Researcher: The target is the glycerol uptake operon antiterminator regulatory protein from Bacillales, possibly just one domain of it.

Target sequence: MNPFKTEILPAIRDLKDLDKVVETDYEHIVLLNTHIGQLKSLMKMLKSHDKKVLLHADLVQGLKTDEYAAQFLCRDIKPFGIVSTRKSILHTAKKAGLLTVQRMFLLDSLALESSFQMYESIQPDCIEVLPGIMPHIISEIKEKTGSTIIAGGLIRTELEARASLNAGASAVTTSNKSLWL

The starting binder is a 66-residue minibinder built from three helices.

Starting binder: DREDVKEDQQLIQQMIQFTPGDRESLREFYREVKKILKRYENSGNKSFVRFLKQLLRFLEKQIREQ

Computed backbone of the complex, before any changes:
Amino acid sequence: MNPFKTEILPAIRDLKDLDKVVETDYEHIVLLNTHIGQLKSLMKMLKSHDKKVLLHADLVQGLKTDEYAAQFLCRDIKPFGIVSTRKSILHTAKKAGLLTVQRMFLLDSLALESSFQMYESIQPDCIEVLPGIMPHIISEIKEKTGSTIIAGGLIRTELEARASLNAGASAVTTSNKSLWL
Amino acid sequence: DREDVKEDQQLIQQMIQFTPGDRESLREFYREVKKILKRYENSGNKSFVRFLKQLLRFLEKQIREQ
Repeated sequence: MNPFKTEILPAIRDLKDLDKVVETDYEHIVLLNTHIGQLKSLMKMLKSHDKKVLLHADLVQGLKTDEYAAQFLCRDIKPFGIVSTRKSILHTAKKAGLLTVQRMFLLDSLALESSFQMYESIQPDCIEVLPGIMPHIISEIKEKTGSTIIAGGLIRTELEARASLNAGASAVTTSNKSLWL
Repeated sequence: DREDVKEDQQLIQQMIQFTPGDRESLREFYREVKKILKRYENSGNKSFVRFLKQLLRFLEKQIREQ
């Protein structure tokens, strides 16, 4: 089941684009490149515009990616969801009742196998598959897990997004504003 | 060694996520992937080599289509 109700999830790489995304009807957005000192104010602003934030925990500047960072994010920042490759982050976020998105990179067979082992251990709510431009791996992961799949990375055109959705992704993350709407 | 592979794979991950779509940025990503492929093409890690070659073909297409 797609918890986001849309095929496109805006991914905010540059915070200057927040002005544009808050004017859209998108309910869920992904924050990629953030700084620890700005997180609380960003959450407050986005919540005031009825946005539900998926925070990319691995990319918060100034924050280690350990269990204590996870507790800070879950306890103090309280995003709608957490996106990570890290077991400790995902485990803590799941215990806190946040939506959990495990990132899986298609790099080699060992990396993919390690990702499946973590998936079985954590039972995250969603999987983000990267790069999203490889439909065959989206289909493989969908078949193996039955999970909600988000395709991300290097998706820049409507045709690329459609190919990922046709392969079994429920949504596509993109920072390309021409795809927002 | 394992740490070198991990560093190269982390660089690939960052570039997949953050490379802008302009021609110059895609060319730089392409050059980095080629450099990494040279390090591993005789390493025995066939799945990583296949991934890198697929990524290069995708980048070539995107560069050409701009």

What does the binding site look like?

Modeller: It is a greasy patch with a polar, charged rim. Target residues Phe105, Leu107, Leu130, Pro131, Ile133, Met134 and Leu154 supply the grease. Around them lie Arg13, Arg103, Asp108, His136, Arg156 and Glu160. The binder covers this mainly with helices 1 and 3, while the loop after helix 1 reaches Arg13. Every structure and every outcome here is computed by a model that scores predicted interfaces; nothing is measured.

Researcher: The first trial makes three edits to the starting binder: Q13K, G21Q and F58L. Gln13, on helix 1, packs against target Phe105 and Leu107. Gly21, in the loop after helix 1, only grazes Arg156. Phe58, on helix 3, lies against Ile133, Leu154 and Glu160. Up, down or flat: how does this affect binding?

Modeller: Up, and by a wide margin in the prediction, so all three edits are carried forward. Lys13 keeps both of the old contacts, and Gln21 lightly touches Arg13, Arg156 and Ser175. Leu58 now packs on Ile133 and Met134. Leucine is smaller than phenylalanine but still greasy, which plausibly suits this pocket, though the trial can't say which edit matters most.

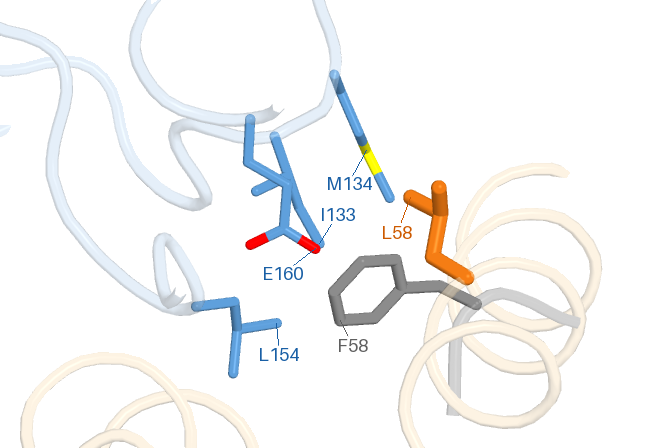
F58L, with the old side chain in gray, the new one in orange and target residues Ile133, Met134, Leu154 and Glu160 in blue. Throughout, dashed lines are the polar contacts of just the one model drawn; the description keeps to bonds found in a majority of the models.

Researcher: The next trial changes three aromatic residues: F29S, F48N and F51L. Phe29, on helix 2, packs on Leu154. On helix 3, Phe48 packs on Leu107, and Phe51 covers Leu107, Pro131 and Met134. Does this help or hurt?

Modeller: Hurts, according to the model, and the running best stays. The binder settles in a different pose. There Ser29 meets Leu107 and Asp108, Asn48 hydrogen-bonds with Arg156, Glu160 and the backbone of Leu154, and Leu51 packs on Leu154. The likely reason is lost greasy, aromatic surface, which the new polar contacts don't repay.

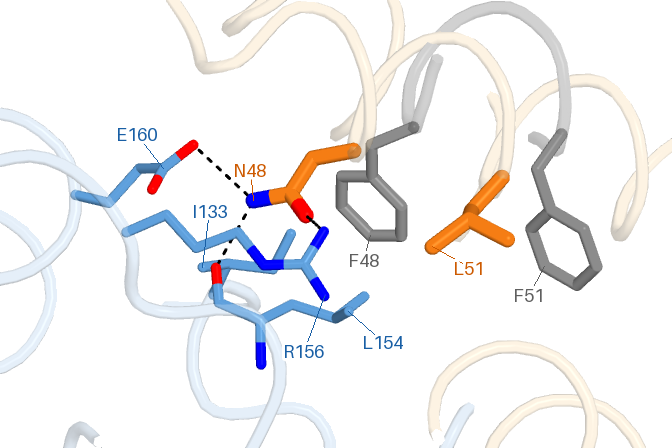
F48N and F51L, with the old binder laid onto the new pose, near target residues Ile133, Leu154, Arg156 and Glu160.

Researcher: Now Q21N, S47L and L55E. Gln21 makes only light loop contacts. Ser47, at the start of helix 3, packs on Asp108 and Ser109 and hydrogen-bonds with Ser109, both side chain and backbone. Leu55, further along helix 3, sits lightly near Met134 and Leu154. Compared with the running best, is binding improved?

Modeller: No, predicted binding declines sharply, and the edits are dropped. The model can't settle on a reliable pose, so there are no new contacts to read. Leucine can't replace serine's side-chain hydrogen bonds, and glutamate puts a charge near greasy residues; either could contribute.

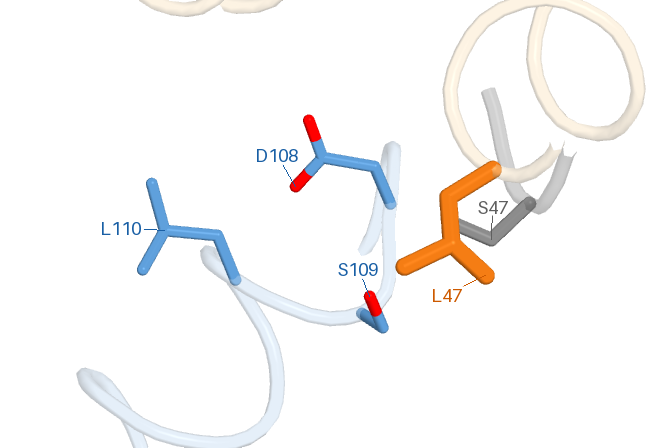
S47L, with the variant laid onto the earlier design's pose, near target residues Asp108, Ser109 and Leu110.

Researcher: Next come M15V, Q21E and Q62Y. Met15, on helix 1, brushes Leu154, and Gln21 is still a light loop contact. Gln62, near the end of helix 3, hydrogen-bonds with Glu160 and the backbone of Leu154. Would these edits help or hurt the interaction?

Modeller: Hurt, by the model's estimate, so the running best stands. Tyr62 keeps both hydrogen bonds and adds packing on Arg156. Val15 still brushes Leu154, but Glu21 loses steady contact. Elsewhere, binder Ile16 gives up packing on Gly153 and Leu154, and Gln9 loses its hydrogen bond with Asp108. Those losses may outweigh tyrosine's gain.

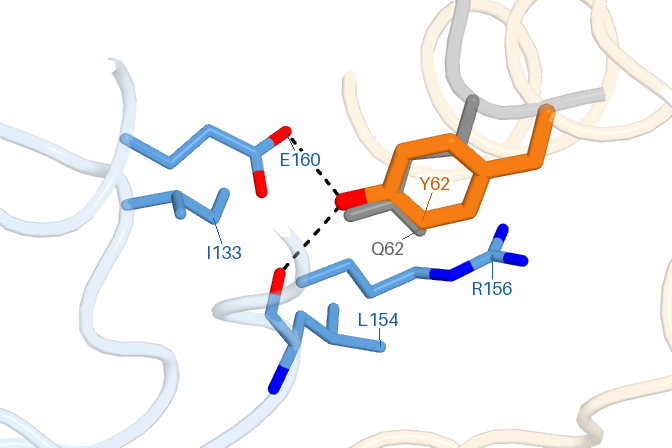
Q62Y, near target residues Ile133, Leu154, Arg156 and Glu160.

Researcher: This trial combines K13Y, Q17E and Q54E. Lys13 packs on Phe105 and Leu107. Gln17, also on helix 1, hydrogen-bonds with Arg103 and packs on Leu59 and Phe105. Gln54, on helix 3, hydrogen-bonds with His136. Would the variant hurt the binder's grip?

Modeller: Yes, it is predicted to weaken binding, and nothing is kept. Tyr13 holds the same two contacts as lysine. Glu17 forms a salt bridge with Arg103 but no longer packs on Phe105. Glu54 trades His136 for packing on Met134. The salt bridge looks favorable on paper, so the contacts don't fully explain the decline.

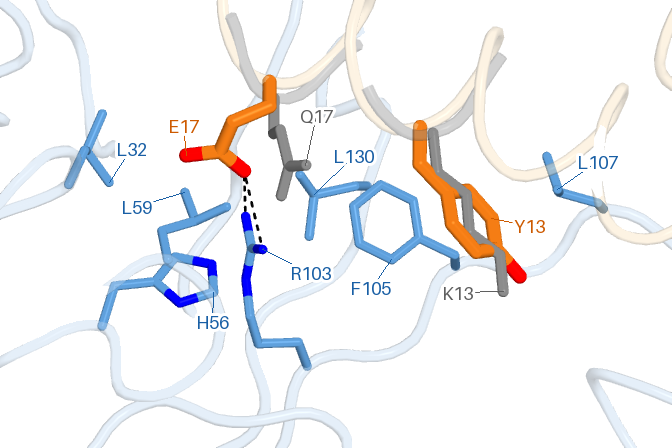
Q17E and K13Y, near target residues Leu32, His56, Leu59, Arg103, Phe105, Leu107 and Leu130.

Researcher: Now F18Y, N45D and S47Q. Phe18, at the end of helix 1, packs on Arg13 and Leu59. Asn45, in the loop before helix 3, lies close to Asp108. Ser47 has its packing and hydrogen bonds at Asp108 and Ser109. Up, down or flat?

Modeller: Down, and steeply, in the prediction; the running best is unchanged. Tyr18 stays on Arg13 and gains a backbone hydrogen bond there, but leaves Leu59. Gln47 keeps the bond to Ser109's backbone and loses the one to its side chain. Asp45 brings a negative charge close to the target's negative Asp108, a probable source of repulsion.

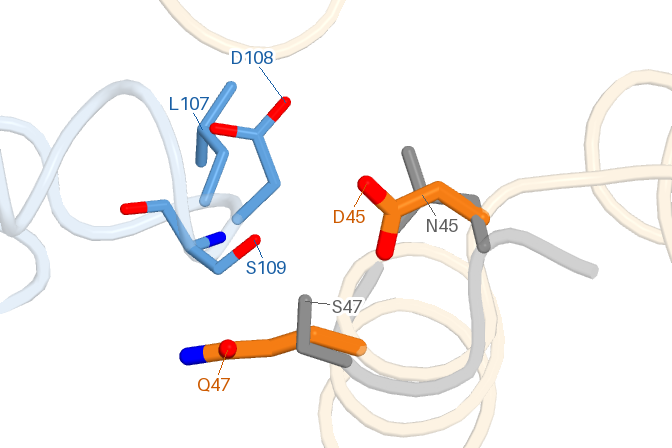
S47Q and N45D, near target residues Leu107, Asp108 and Ser109.

Researcher: The next edits are I12K, M15F and S47D. Ile12 and Met15, both on helix 1, make light contacts with Leu107 and Leu154 respectively. Ser47 is the same Asp108 and Ser109 anchor as before. Does this help or hurt?

Modeller: Hurts, on the model's reckoning, so the edits go no further. The pose shifts. Phe15 gains broad packing on Phe105, Leu107, Leu130 and Pro131, while Lys12 loses steady contact and Asp47 merely grazes Arg156. An aspartate at 47 would face Asp108 in the old pose, so charge repulsion may have helped push the binder away.

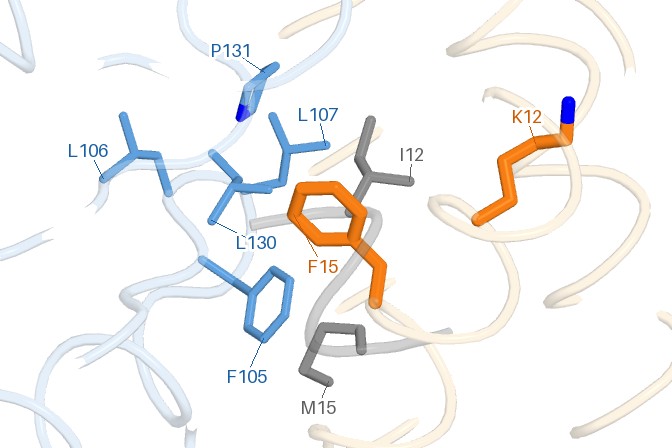
M15F and I12K, with the old binder laid onto the new pose, near target residues Phe105, Leu106, Leu107, Leu130 and Pro131.

Researcher: Consider Q9K, T19I and F51K. Gln9, on helix 1, packs on Leu107 and hydrogen-bonds with Asp108. Thr19, in the loop after helix 1, has a backbone hydrogen bond to Arg13, a side-chain one to the backbone of Leu154, and packing on Leu154 and Arg156. Phe51 covers Leu107, Pro131 and Met134. Is binding improved over the running best?

Modeller: No, the expected binding falls a long way, and the running best holds. No dependable pose emerges. A likely culprit is Lys51, which would place a positive charge on a greasy patch, but Ile19 also gives up threonine's side-chain hydrogen bond. Lys9 can't be judged in this company.

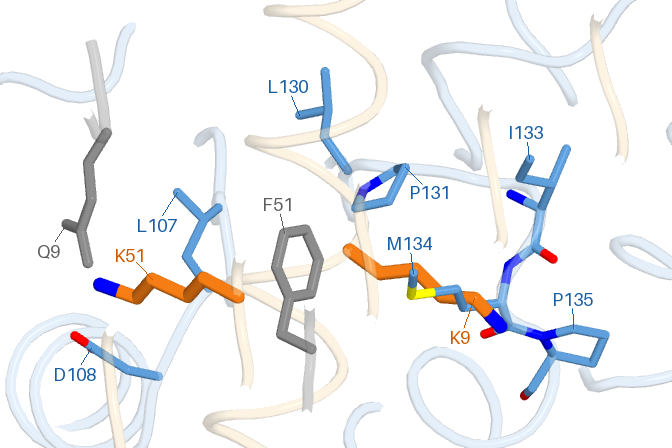
F51K and Q9K, with the variant laid onto the earlier design's pose, near target residues Leu107, Asp108, Leu130, Pro131, Ile133, Met134 and Pro135.

Researcher: Next, Q9R, K13Y and L58Y. Gln9 touches Leu107 and Asp108, Lys13 packs on Phe105 and Leu107, and Leu58 packs on Ile133 and Met134. Would these help or hurt the interaction?

Modeller: Hurt, as modelled, and the edits are set aside. Arg9 gains a salt bridge with Asp108 but loses Leu107. Tyr13 keeps its packing. Tyr58 picks up Leu154 and Glu160, with hydrogen bonds, but leaves Met134, and Gln54 loses its bond with His136. So many contacts are gained that the list alone doesn't account for the result.

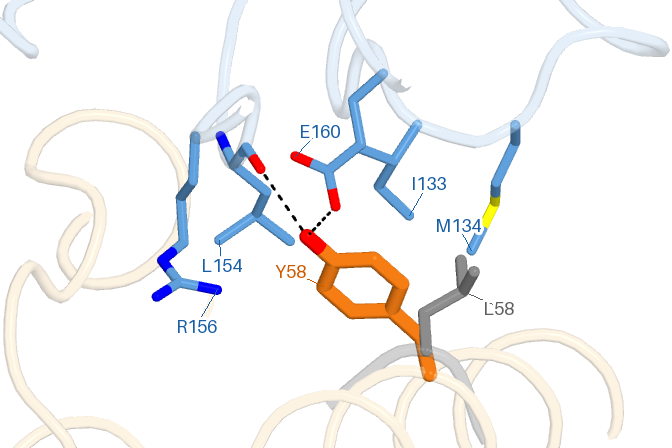
L58Y, near target residues Ile133, Met134, Leu154, Arg156 and Glu160.

Researcher: Now M15W, I16M and Q21W. Met15 and Gln21 are light contacts. Ile16, on helix 1, is buried against Leu130, Pro131, Gly153 and Leu154. Would this variant hurt the binder's grip?

Modeller: Yes, the model expects much weaker binding, so the running best remains. It finds no pose it can trust. Two large tryptophans added at once may simply be too bulky here, though the change at Ile16 can't be separated from them.

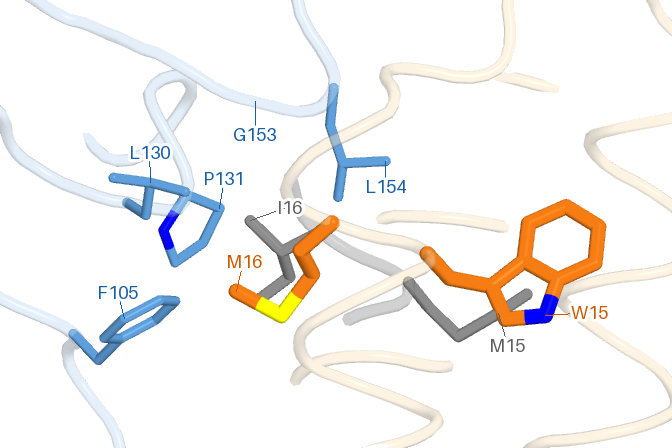
I16M and M15W, near target residues Phe105, Leu130, Pro131, Gly153 and Leu154.

Researcher: This trial has F51Y, L55S and L58F, all on helix 3. Phe51 covers Leu107, Pro131 and Met134, Leu55 sits near Met134 and Leu154, and Leu58 packs on Ile133 and Met134. The last edit restores the starting residue. Up, down or flat?

Modeller: Down, again by a large predicted margin, and none of it is kept. The pose is too uncertain to give contacts. Tyrosine and serine both add polarity to a greasy stretch, which is a reasonable suspicion but not an isolated cause.

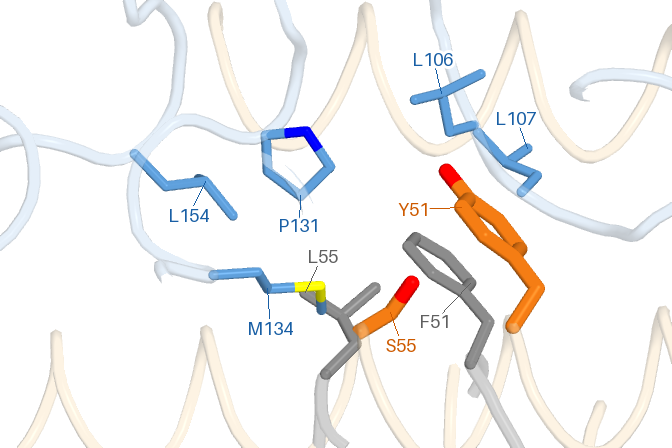
F51Y and L55S, with the variant laid onto the earlier design's pose, near target residues Leu106, Leu107, Pro131, Met134 and Leu154.

Researcher: Next are Q9R, M15V and T19Y. Gln9 holds Leu107 and Asp108, Met15 brushes Leu154, and Thr19 bonds with Arg13 and Leu154 while packing on Leu154 and Arg156. Does this help or hurt?

Modeller: Hurts, and badly, in the prediction; the running best is untouched. The binder takes another pose, where Arg9 has no steady contact, Val15 packs on Phe105, and Tyr19 moves to Asp108 and Ala111. Tyrosine is much larger than threonine, so it may not fit the original loop site.

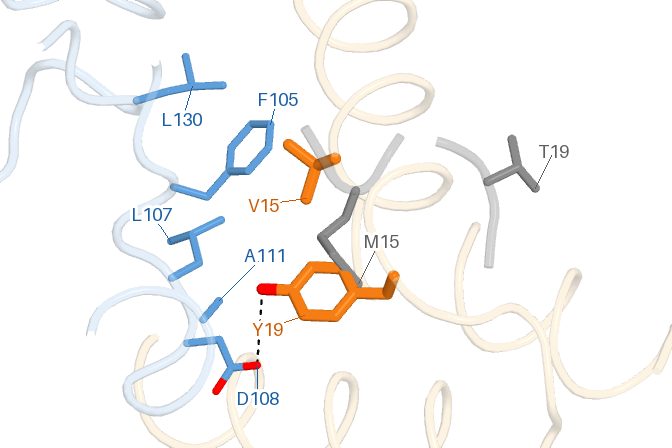
T19Y and M15V, with the old binder laid onto the new pose, near target residues Phe105, Leu107, Asp108, Ala111 and Leu130.

Researcher: Then I16V, F18I and F48K. Ile16 is buried against Leu130, Pro131, Gly153 and Leu154, Phe18 packs on Arg13 and Leu59, and Phe48 packs on Leu107. Compared with the running best, does binding improve?

Modeller: No, computed binding drops heavily, and the edits are discarded. The pose changes once more: Val16 loses steady contact, Ile18 lands on Thr85 and Phe105, and Lys48 on Ile133. Replacing Phe48 with a charged residue probably removes useful grease beside Leu107.

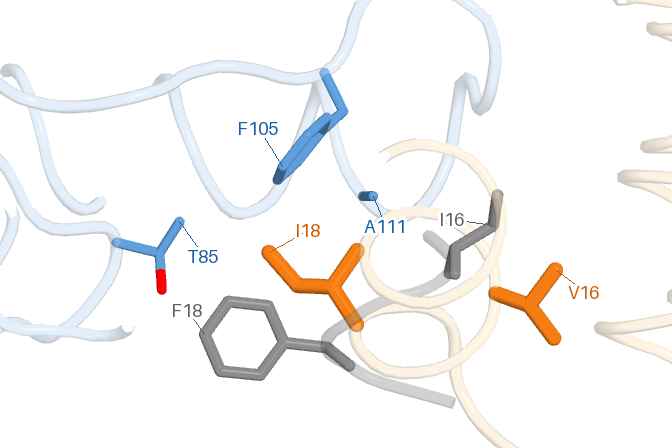
F18I and I16V, with the old binder laid onto the new pose, near target residues Thr85, Phe105 and Ala111.

Researcher: What about Q9N, F29W and Q62I? Gln9 contacts Leu107 and Asp108, Phe29 packs on Leu154, and Gln62 hydrogen-bonds with Glu160 and Leu154's backbone. Would they help or hurt the interaction?

Modeller: Hurt, with a large predicted loss, so nothing advances. In the altered pose, Asn9 and Ile62 have no steady contact, while Trp29 reaches Asp108 and the backbone of Leu107. Isoleucine can't make glutamine's side-chain hydrogen bonds, which may be part of the problem.

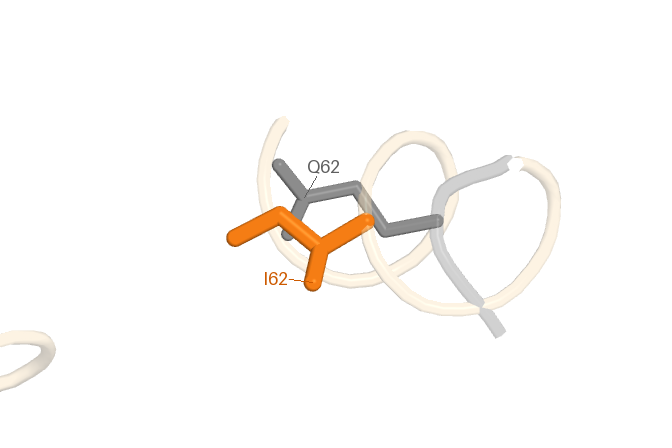
Q62I, with the old binder laid onto the new pose and no target residue close enough to be drawn.

Researcher: Now F18Q, Q54L and E60K. Phe18 packs on Arg13 and Leu59, Gln54 hydrogen-bonds with His136, and Glu60, on helix 3, has no steady target contact. Would the variant hurt the binder's grip?

Modeller: Yes, it is predicted to bind less well, and the running best stays. Gln18 keeps only a backbone hydrogen bond to Arg13. Leu54 packs on Met134 but, being greasy, can't hydrogen-bond with His136, a plausible cost. Lys60 still touches nothing steadily.

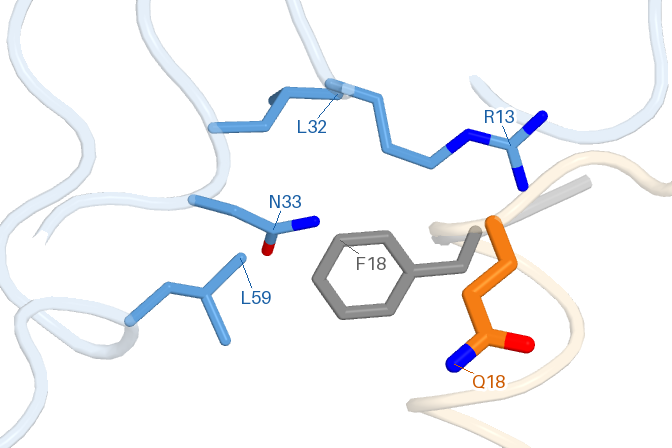
F18Q, near target residues Arg13, Leu32, Asn33 and Leu59.

Researcher: The next trial has F18A, T19D and Q54E. Phe18 packs on Arg13 and Leu59. Thr19 has its hydrogen bonds to Arg13 and Leu154 and its packing on Leu154 and Arg156. Gln54 bonds with His136. Up, down or flat?

Modeller: Up, a clear predicted gain, and all three edits join the running best. Ala18 keeps a backbone hydrogen bond to Arg13. Asp19 still bonds through its side chain to Leu154's backbone, and Glu54 holds His136 while packing on Met134. Nearby, Pro20 packs on Leu154, and Gln21 and Gln62 on Arg156. Aspartate is small and polar, so it can probably serve this loop site as threonine did. The edits' separate shares are unknown.

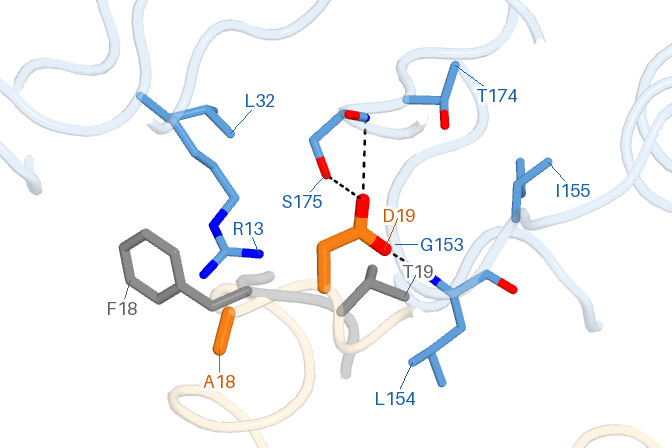
T19D and F18A, near target residues Arg13, Leu32, Gly153, Leu154, Ile155, Thr174 and Ser175.

Researcher: On that new running best, consider Q9K, Q17S and Q66A. Gln9 packs on Leu107 and hydrogen-bonds with Asp108. Gln17 hydrogen-bonds with Arg103 and packs on Arg103 and Phe105. Gln66, at the chain's end, only grazes Arg156. Does this help or hurt?

Modeller: Helps, the model predicts, and the edits are carried forward. Lys9 keeps Leu107 and forms a salt bridge with Asp108, a sensible pairing of opposite charges. Ser17 keeps the Arg103 hydrogen bond with a smaller side chain, and Ala66 changes little. Gln21 also gains hydrogen bonds at Ile155 and Arg156. One blemish is binder Asp1, now close to the like-charged Asp108.

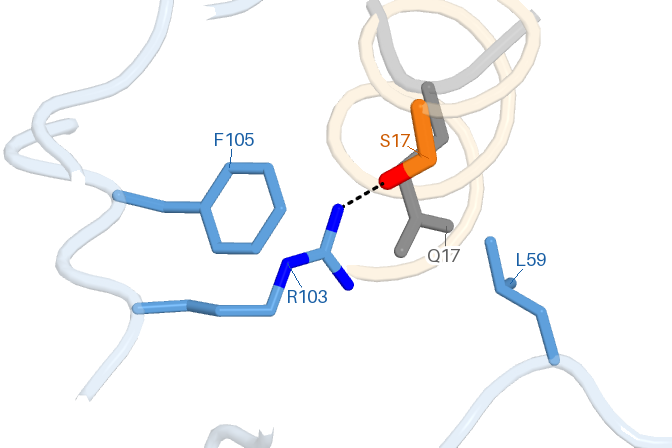
Q17S, near target residues Leu59, Arg103 and Phe105.

Researcher: Next, D19F, F51L and L55E. Asp19 now hydrogen-bonds with Ser175 and the backbones of Leu154 and Ser175, plus a backbone bond to Arg13. Phe51 covers Leu107, Pro131 and Met134, and Leu55 packs on Met134. Is binding improved over the running best?

Modeller: No, predicted binding declines severely, and the running best survives. The model reaches no firm pose. Phenylalanine has no polar side-chain group to replace aspartate's hydrogen bonds, and Glu55 puts charge beside Met134; the trial can't divide the blame.

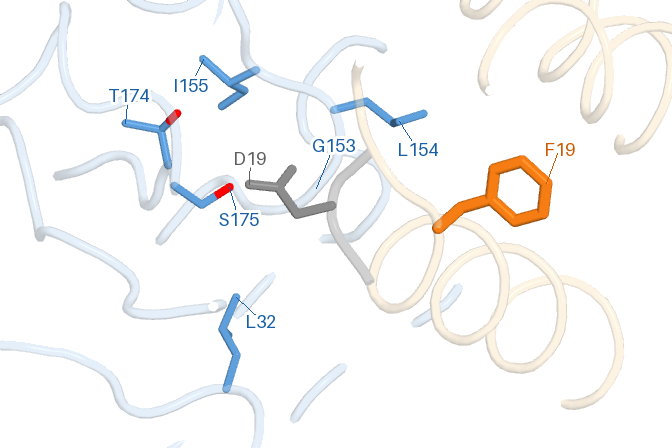
D19F, with the variant laid onto the earlier design's pose, near target residues Leu32, Gly153, Leu154, Ile155, Thr174 and Ser175.

Researcher: That is the last trial. Which design comes out on top?

Modeller: The one with Q9K, Q17S and Q66A added to the earlier gains. It also carries Q13K, F18A, T19D, G21Q, Q54E and F58L, and it is predicted to bind far better than the starting binder, through an interface the model is confident in.

Final binder: DREDVKEDKQLIKQMISADPQDRESLREFYREVKKILKRYENSGNKSFVRFLKELLRLLEKQIREA

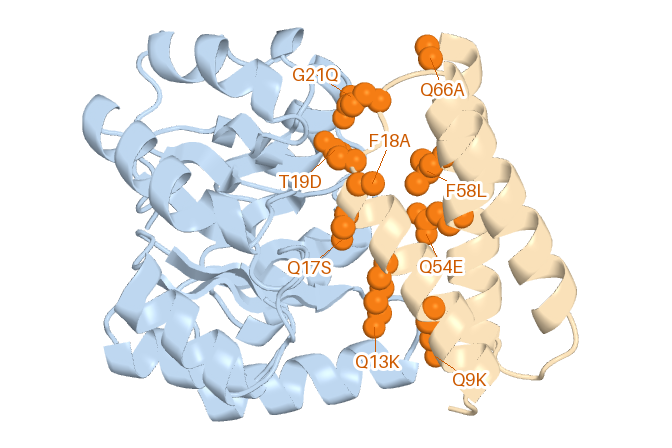
The whole final complex, with the target in pale blue, the binder in pale orange and the side chains that differ from the start as orange spheres.

Researcher: So what does this target want from a binder?

Modeller: The predictions favor a greasy core with a carefully matched polar rim. On helix 3, Phe51 is the central piece, over Leu107, Pro131 and Met134; leucine, lysine and tyrosine there all appear only in losing trials. Phe48 and Leu55 seem to want to stay greasy too, as do Ile16 on helix 1 and Phe29 on helix 2. At 58, leucine sits in the best design, while tyrosine and a return to phenylalanine come with losses.

Researcher: And the rim?

Modeller: Position 9 should reach both Leu107 and Asp108. Lysine does so in the best design; arginine loses twice, but always alongside other edits. Ser47 is best left small and able to hydrogen-bond with Ser109, since leucine, glutamine and aspartate all fare worse in combination. Position 19 favors a small polar residue, aspartate above all, over isoleucine, tyrosine or phenylalanine. Position 18 tolerates alanine, position 17 does well with a small serine facing Arg103, and Gln62 is worth keeping for Glu160 and Leu154. Glutamate at 54 appears in both a losing and a winning trial, so its value depends on its company.

Researcher: What should a designer avoid?

Modeller: Negative charge near Asp108, charge or added polarity in the greasy core, and bulky or greasy side chains in the loop at 19. An extra contact is also no guarantee: several losing variants gain salt bridges or hydrogen bonds. Because edits are always tried in threes, these are leanings from predictions, and whether any of these designs really binds remains unknown.